How does a small protein get a grip on a surface made mostly of loops? That was the problem posed by this site on a bacterial DUF3830 domain-containing protein, where leucines, an isoleucine and a tryptophan lay among asparagines, threonines and charged groups. A binder had to cover the greasy side chains without leaving their polar neighbors short of partners.

The target sequence: MPKLIRIELAKRGVACTAELLEKEAPRTSAAVWEALAGGPQGGDAQHAKYARNEVYTIVPRFGPRIGQENPTVTPIPGDVCYFDFHGGMLDAAFKDDQGIDADQGGIDLAIFYGRNNLLLNGDVGWVPGNVFATIVDGLDAIATACHDVWRSGSVGERLVYSRVE

The starting design, a 69-residue minibinder: MRYSREEKKRIFKDFLRRNGIPLRYRERKAGRSYVFDNQELAALEEFRKSIGMSPEEFGDLLFEIAEEQ

Here is the predicted structure of the unmutated complex.
Amino acid sequence: MPKLIRIELAKRGVACTAELLEKEAPRTSAAVWEALAGGPQGGDAQHAKYARNEVYTIVPRFGPRIGQENPTVTPIPGDVCYFDFHGGMLDAAFKDDQGIDADQGGIDLAIFYGRNNLLLNGDVGWVPGNVFATIVDGLDAIATACHDVWRSGSVGERLVYSRVE
Amino acid sequence: MRYSREEKKRIFKDFLRRNGIPLRYRERKAGRSYVFDNQELAALEEFRKSIGMSPEEFGDLLFEIAEEQ
Repeated sequence: MPKLIRIELAKRGVACTAELLEKEAPRTSAAVWEALAGGPQGGDAQHAKYARNEVYTIVPRFGPRIGQENPTVTPIPGDVCYFDFHGGMLDAAFKDDQGIDADQGGIDLAIFYGRNNLLLNGDVGWVPGNVFATIVDGLDAIATACHDVWRSGSVGERLVYSRVE
Repeated sequence: MRYSREEKKRIFKDFLRRNGIPLRYRERKAGRSYVFDNQELAALEEFRKSIGMSPEEFGDLLFEIAEEQ
């Protein structure tokens, strides 16, 4: 009955399974689920800077605009977050050119694999994330791979979300 | 002019106390999820800027202080 998604670091070949939080984040989980109906969604994997244990990708906008839903500024291991960055909110640090125009914005889909994350951007302030899924299987493996993205780099690495079932 | 890390931590703790910011949290399986209202978030950001902390240093100290509770 629960809806499951697969989250994969494709180059490294490491994946985990997350359960959609349909009760806590009904609008966000539905939008993500629908976006995955036609197949996987993903992009270049990037690791957040020093203050966060986060690997993310930014994809073209999908679904309706969703405000804050089940928000956090202190995500914990296993949290999967959605950020809707409107046009003009992306900067050069989000130079994923896989169809993402900074003026059009994009959707940031992120996994948090370690403790002590603070969603505070020095330029724009607090950036709450919608927690729409939680990793229920494979967290240790994906966390090791995500940490390796930080240590060894993300060149050629892709973060890919897909439906399970 | 510059505060040591220890001095920043002490000043941060004093700020939290004076402004009534108790670092509320929900205990979850994988850790603590801290809860702030918008007034608390605004005050925290203004404090961070006033003493020149980067977001990274601010987060490190905040979690350190929270863990001491």

All structures and outcomes here came from comparing computed models, and none was measured.

At the start, the binder's strands and a nearby loop met target residues V73, T74, I76, P77 and D79. Its second helix lay against target W126, and its third covered the target loop around L118 and L120. Each round made substitutions in the best design so far, the current lead.

## Round 1: E67S

Given E67S, in the binder's third helix, predicted binding stayed about level. The glutamate had formed a salt bridge with target R115, whereas the short, neutral serine found no lasting partner. That bridge apparently added little, as is common when water competes for both charges. The starting design remained the current lead.

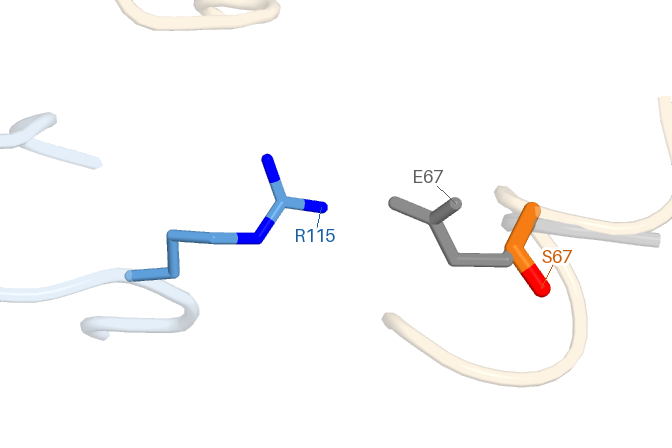
E67S beside target R115, with the old side chain in gray, the new one in orange and the target in blue. Throughout, dashed lines are the polar contacts of just the one model drawn; a bond that most other predictions lack is treated as absent in the text.

## Round 2: R48Q

The R48Q variant's predicted affinity was maintained. In the second helix, arginine had only grazed target L120 and G122. Glutamine settled against L120, and binder E45 gained contact with target W126, but the closer fit brought no clear benefit and was not carried forward.

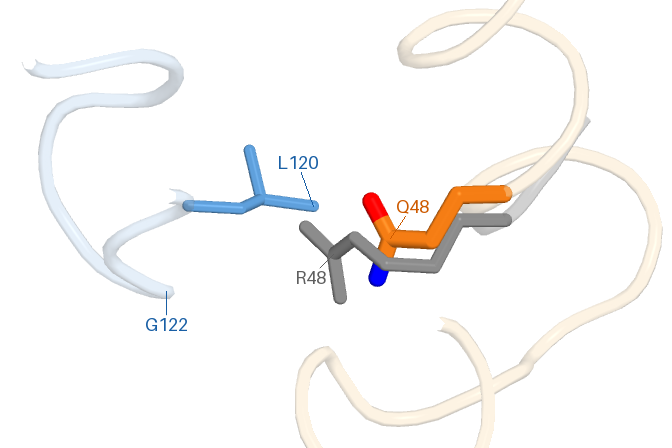
R48Q with target L120 and G122.

## Round 3: P55H/E56I

Introduced into the third helix, P55H/E56I compromised the modelled affinity. Histidine kept proline's contacts with target L120 and G122 and added a hydrogen bond to the G122 backbone. Isoleucine, however, only brushed target Y50, where glutamate had rested on both Y50 and A51. Either change could have outweighed the new hydrogen bond, and both were set aside.

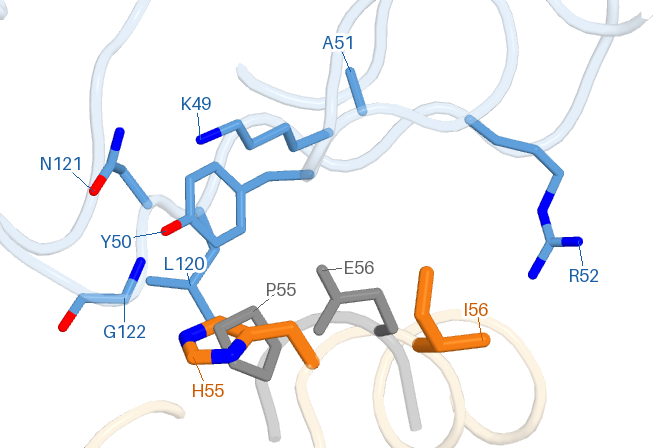
P55H/E56I among target K49 to R52 and L120 to G122.

## Round 4: S33R/E45D

The sequence containing S33R/E45D was predicted to bind more tightly. On the second strand, serine had scarcely reached the target. Arginine lay along target T72 and I76 and formed a salt bridge with D79, displacing binder R28 from that role. In the second helix, aspartate at 45 remained as peripheral as glutamate had been.

Arginine offers a long hydrocarbon stem and a positive tip, a natural match for an isoleucine near an aspartate. That made it the likelier contributor, although it was not tested alone. Despite some lost packing by binder L44 and F63, both substitutions entered the current lead.

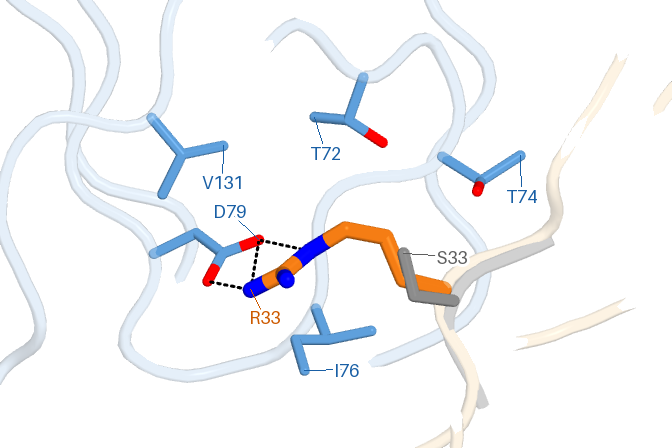
S33R with target T72, T74, I76, D79 and V131.

## Round 5: L62F

Here is what L62F did to this binder: it left computed affinity essentially unchanged. This third-helix position traded a glancing contact with target L118 for one with T74, while binder L44 returned to target W126. The ring seemed to be tolerated without finding much to cover, and leucine stayed.

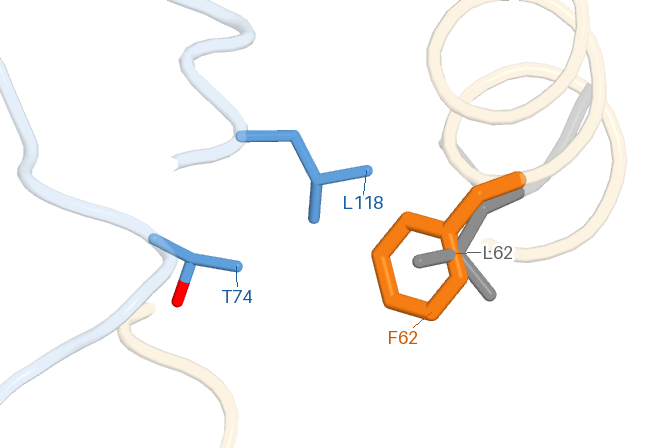
L62F with target T74 and L118.

## Round 6: F58Y/F63Y

With F58Y/F63Y, predicted binding dropped sharply. In the third helix, F58 had nestled against target L118, L120 and W126, and tyrosine there lost L118. At 63, tyrosine kept the contacts with target T74, N116 and N117 and added a hydrogen bond to the N117 backbone. New polar contacts also appeared with target R52.

Each substitution added only a hydroxyl, but a hydroxyl is costly to strip of water. Placing one among the target's leucines was a plausible cause, though the pair could not show which position was responsible. Both phenylalanines were retained.

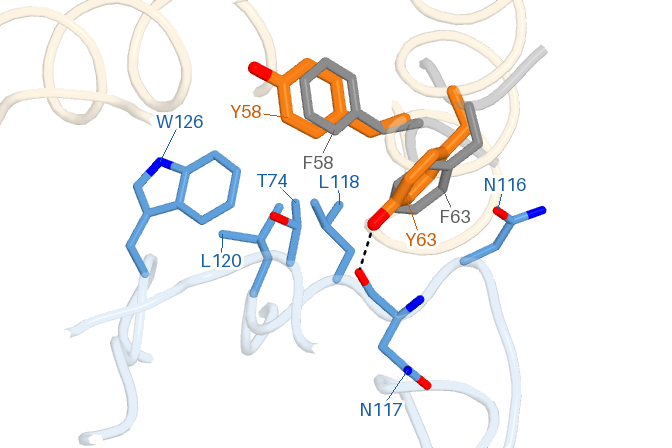
F58Y/F63Y with target T74, N116, N117, L118, L120 and W126.

## Round 7: R28Y/L44F

The R28Y/L44F variant's modelled affinity decreased. On the first strand, tyrosine leaned on target I76 as arginine had. In the second helix, phenylalanine engaged target W126, which leucine had only skimmed. Meanwhile, binder F36 lost target V73 and binder F58 lost target L120, suggesting that the new rings disturbed packing elsewhere. The current lead stood.

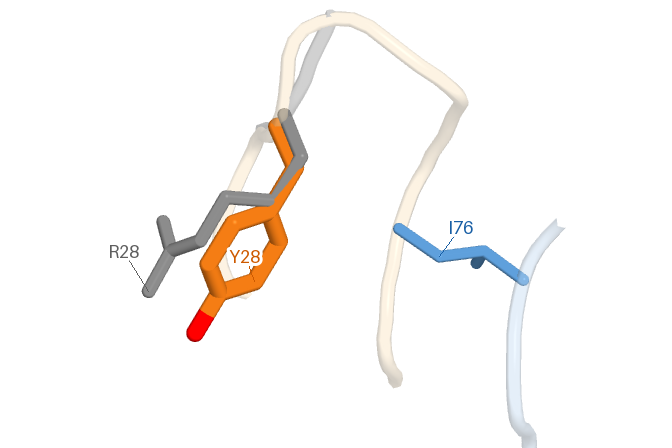
R28Y beside target I76.

## Round 8: L41F/E67D

Once in the binder, L41F/E67D gave a poorer predicted affinity. L41, in the second helix, had both packed against target W126 and made a backbone hydrogen bond to it. Phenylalanine preserved these interactions and also reached target V73, while aspartate at 67 kept the salt bridge to target R115. The contacts did not explain the decline, and neither substitution was kept.

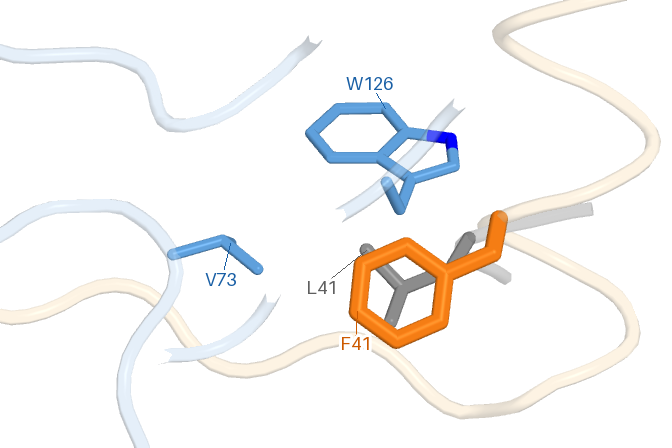
L41F with target V73 and W126.

## Round 9: P55I

The sequence containing P55I bound about as tightly in the prediction. Isoleucine stayed on target L120 and exchanged proline's contact with G122 for one with N121, while binder E56 slipped off target Y50. Proline's rigid ring thus seemed dispensable when another nonpolar group covered the leucine. With nothing gained, proline remained.

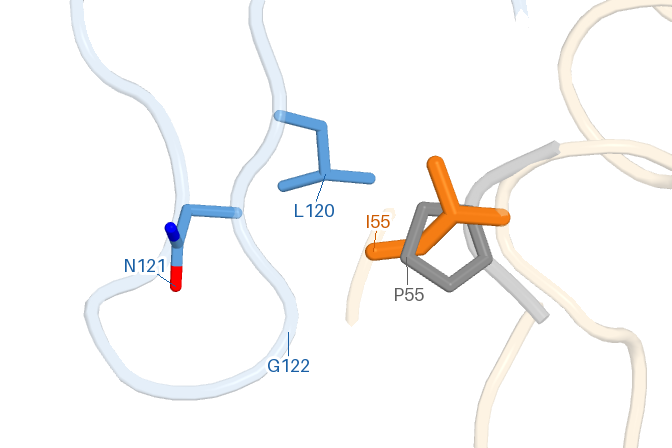
P55I with target L120, N121 and G122.

## Round 10: G31K

What G31K did was lower the computed affinity, and by a wide margin. Glycine, on the second strand, had made only faint contact with target I76. Lysine reached both I76 and P77, but binder A30, Y34 and F36 lost their packing on target P77, T74 and V73, respectively. Glycine permits close approach and unusual backbone angles, so a side chain here may have unseated the whole segment. The substitution was discarded.

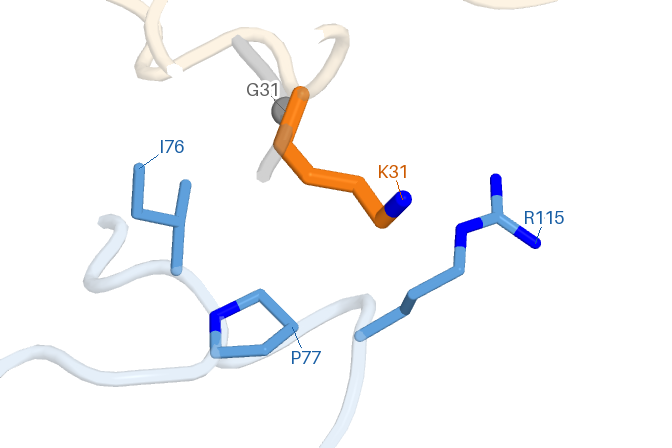
G31K with target I76, P77 and R115.

## Round 11: R32I

Given R32I, binding was predicted to fall steeply. This second-strand arginine had only brushed target T74 and I76. Isoleucine kept a light touch on I76, and binder R33 lost its contact with target T72. Such small changes hardly accounted for so large an effect. Arginine may have helped shape the strand, and it stayed in the current lead.

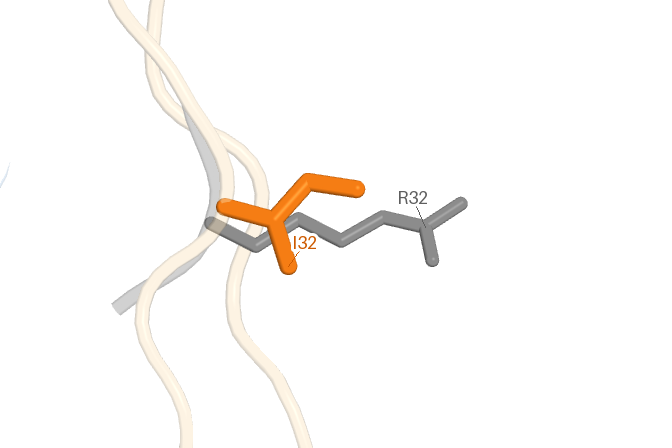
R32I, with no target residue near enough to be drawn.

## Round 12: A30H/I51V

The A30H/I51V variant's predicted affinity increased. From its binder loop, alanine had rested on target P77, and histidine held that contact while extending to L139 on a target helix. Position 51, in the second helix, had no consistent target contact before or after. A ring spanning more nonpolar surface was an appealing explanation, but an internal effect of the valine could not be excluded. Both joined the current lead.

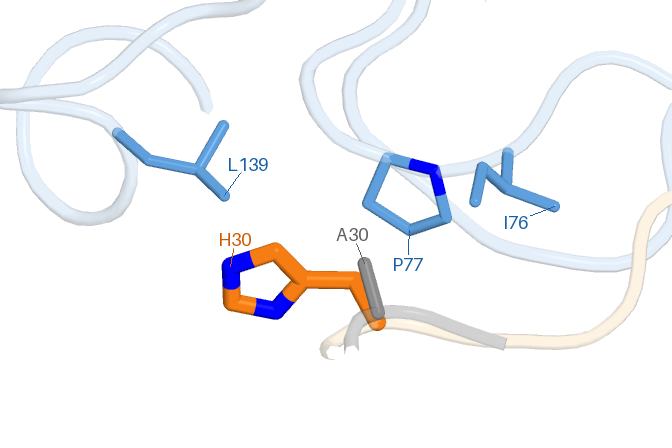
A30H with target I76, P77 and L139.

## Round 13: R33M/A42F

Introduced together, R33M/A42F weakened the modelled affinity. Methionine retained target I76 but gave up T72 and the salt bridge to D79, which binder R28 took back. Phenylalanine at 42, in the second helix, hardly met target W126, just like alanine, and binder F36 lost target V73. The result suggested that a greasy chain could do only part of arginine's job, though A42F may have contributed. Neither was adopted.

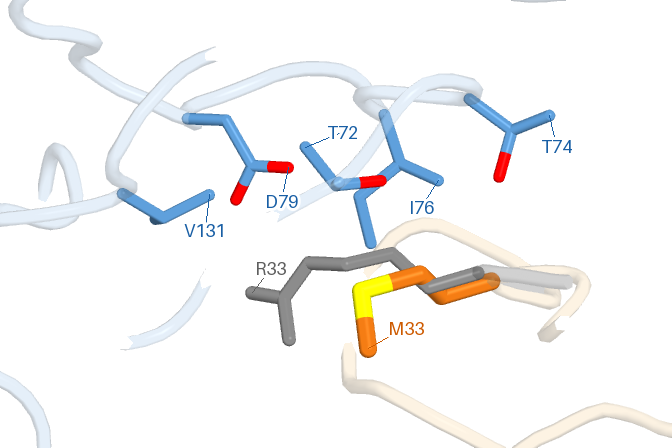
R33M with target T72, T74, I76, D79 and V131.

## Round 14: L23F

The sequence containing L23F was computed to bind more tightly. Neither leucine nor phenylalanine at this loop position made stable contact with the target. Elsewhere, however, binder R33 gained packing against target D79 and V131, and binder F63 recovered target L118, although binder F36 left target V73. Since this substitution came alone, the credit was its own. It presumably acted through the binder's fold, adjusting how other side chains were presented, and it was carried forward.

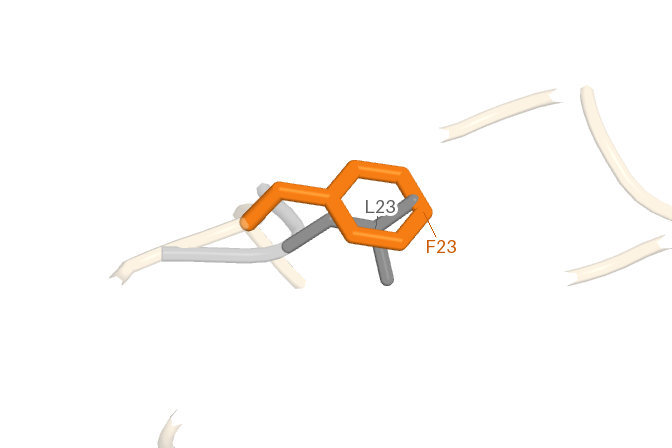
L23F, with no target residue close enough to show.

## Round 15: Y34T/P55F

Here is what Y34T/P55F did: it greatly lowered predicted affinity. On the second strand, threonine preserved the backbone hydrogen bond to target T74 but lost tyrosine's packing on that residue. Phenylalanine at 55 covered target N121 as well as L120 and G122. Amid other shifts, binder R33 lost its packing on target D79 and V131.

A backbone bond may have been insufficient without the aromatic side chain, or the ring at 55 may have been too bulky. The current lead was unchanged.

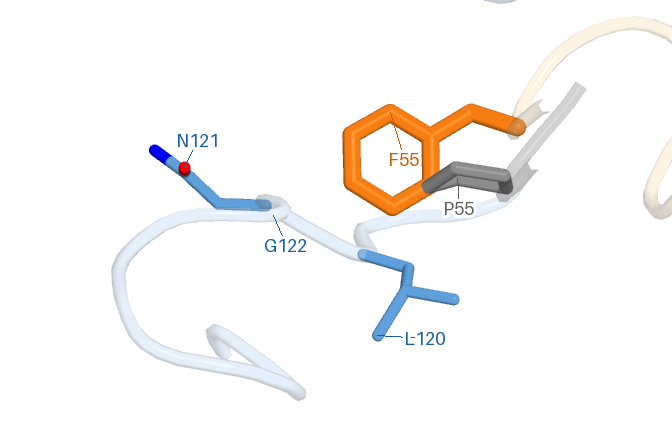
P55F with target L120, N121 and G122.

## Round 16: R33G/E56L

With R33G/E56L, modelled binding dropped. Glycine surrendered arginine's packing and its salt bridge to target D79, leaving only a trace of contact with I76. Position 56 had no persistent partner as either glutamate or leucine. Binder R28 again picked up target D79, and binder K29 and H30 found new contacts, but binder Y34 lost its packing on target T74. The missing arginine was the likelier cause, and the pair was dropped.

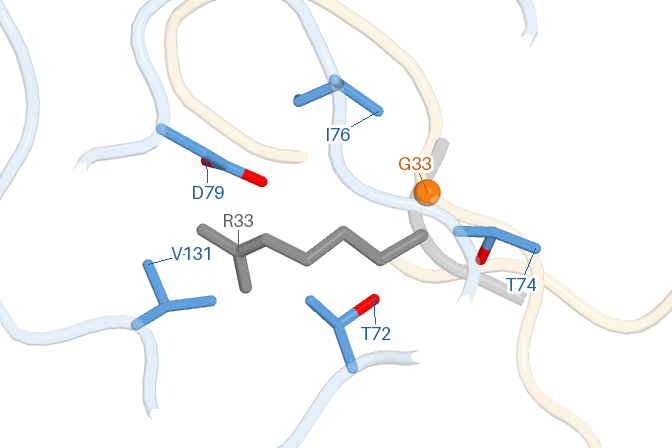
R33G with target T72, T74, I76, D79 and V131.

## Round 17: A42E

The A42E variant's expected affinity held steady. Glutamate, like alanine, stayed at the fringe of target W126, while binder E56 gained contact with target A51. The new charge could probably remain in water, at little cost or benefit. Alanine was kept.

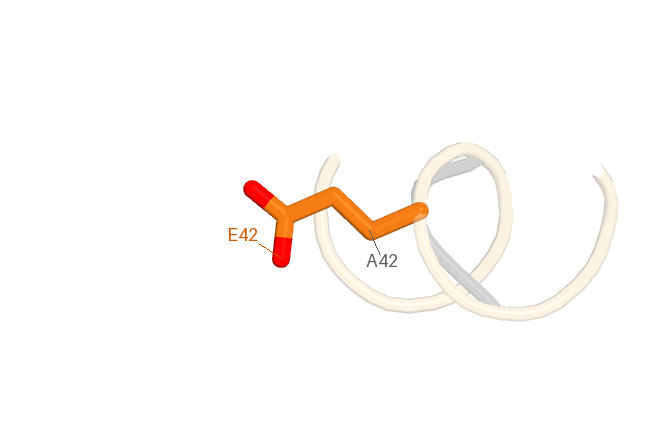
A42E, with no target residue within drawing distance.

## Round 18: R48T/F63Q

Placed in the binder, R48T/F63Q severely compromised predicted affinity. In the current lead, R48 had lain against target L120, and F63 had spanned target T74, N116, N117 and L118. The variant could not be placed reliably on the target, so there were no new contacts to interpret. Exchanging a broad ring for a flexible amide plausibly removed an anchor, although R48T could have shared the blame. Neither was retained.

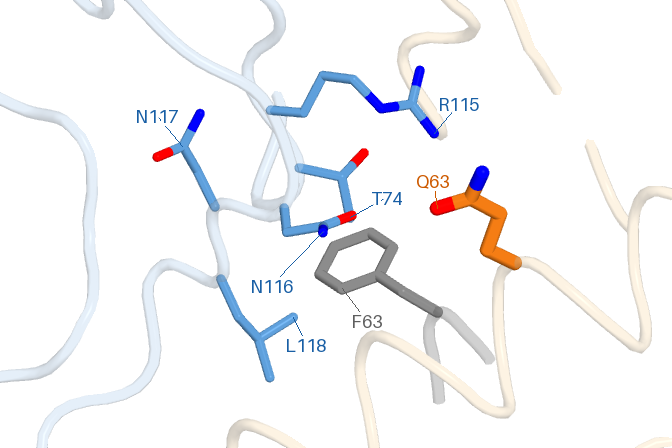
F63Q with target T74 and R115 to L118.

## The final design and its lessons

The best design overall emerged from round 14 and carried L23F/A30H/S33R/E45D/I51V. It was predicted to bind far better than the starting design, with a confidently modelled interface.

Its sequence: MRYSREEKKRIFKDFLRRNGIPFRYRERKHGRRYVFDNQELAALDEFRKSVGMSPEEFGDLLFEIAEEQ

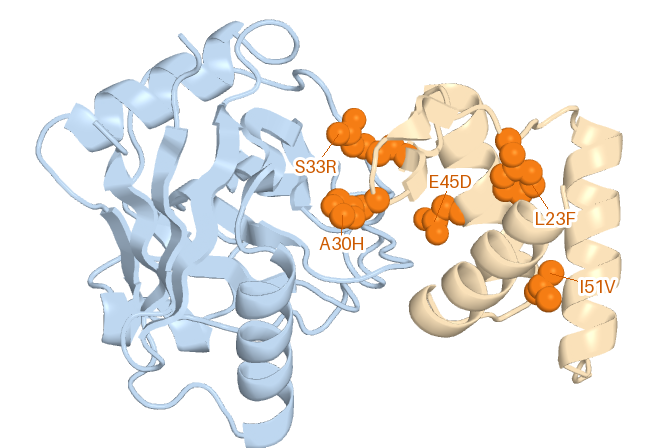
The final complex, with the target in pale blue, the binder in pale orange and side chains that differ from the start as orange spheres.

Along the binder's second strand, the predictions favored arginine at 33, with its stem on target T72, I76 and V131 and its charge paired with D79. They also favored tyrosine at 34, combining packing with a backbone hydrogen bond to target T74. Nearby, histidine at 30 reached target P77 and L139, and binder R28 helped cover target I76.

On the helices, the preferred design placed leucine at 41 against target W126, phenylalanine at 58 on target L118, L120 and W126, and phenylalanine at 63 across target T74 and N116 to L118. Most of these preferences were inferred from paired substitutions. Single substitutions showed that phenylalanine at 23 helped from outside the interface, and that binder positions 42, 48, 55, 62 and 67 had some latitude.

The predictions argued against lysine in place of binder G31, isoleucine in place of R32, and variants that removed the arginine at 33, shrank the tyrosine at 34 or made the side chains at 58 and 63 more polar. Variants with extra rings at 41, 42, 44 or 55 also fared worse. In these models, the target favored nonpolar cover for its leucines and tryptophan, a long positive partner for its D79, and an undisturbed strand alongside its T74.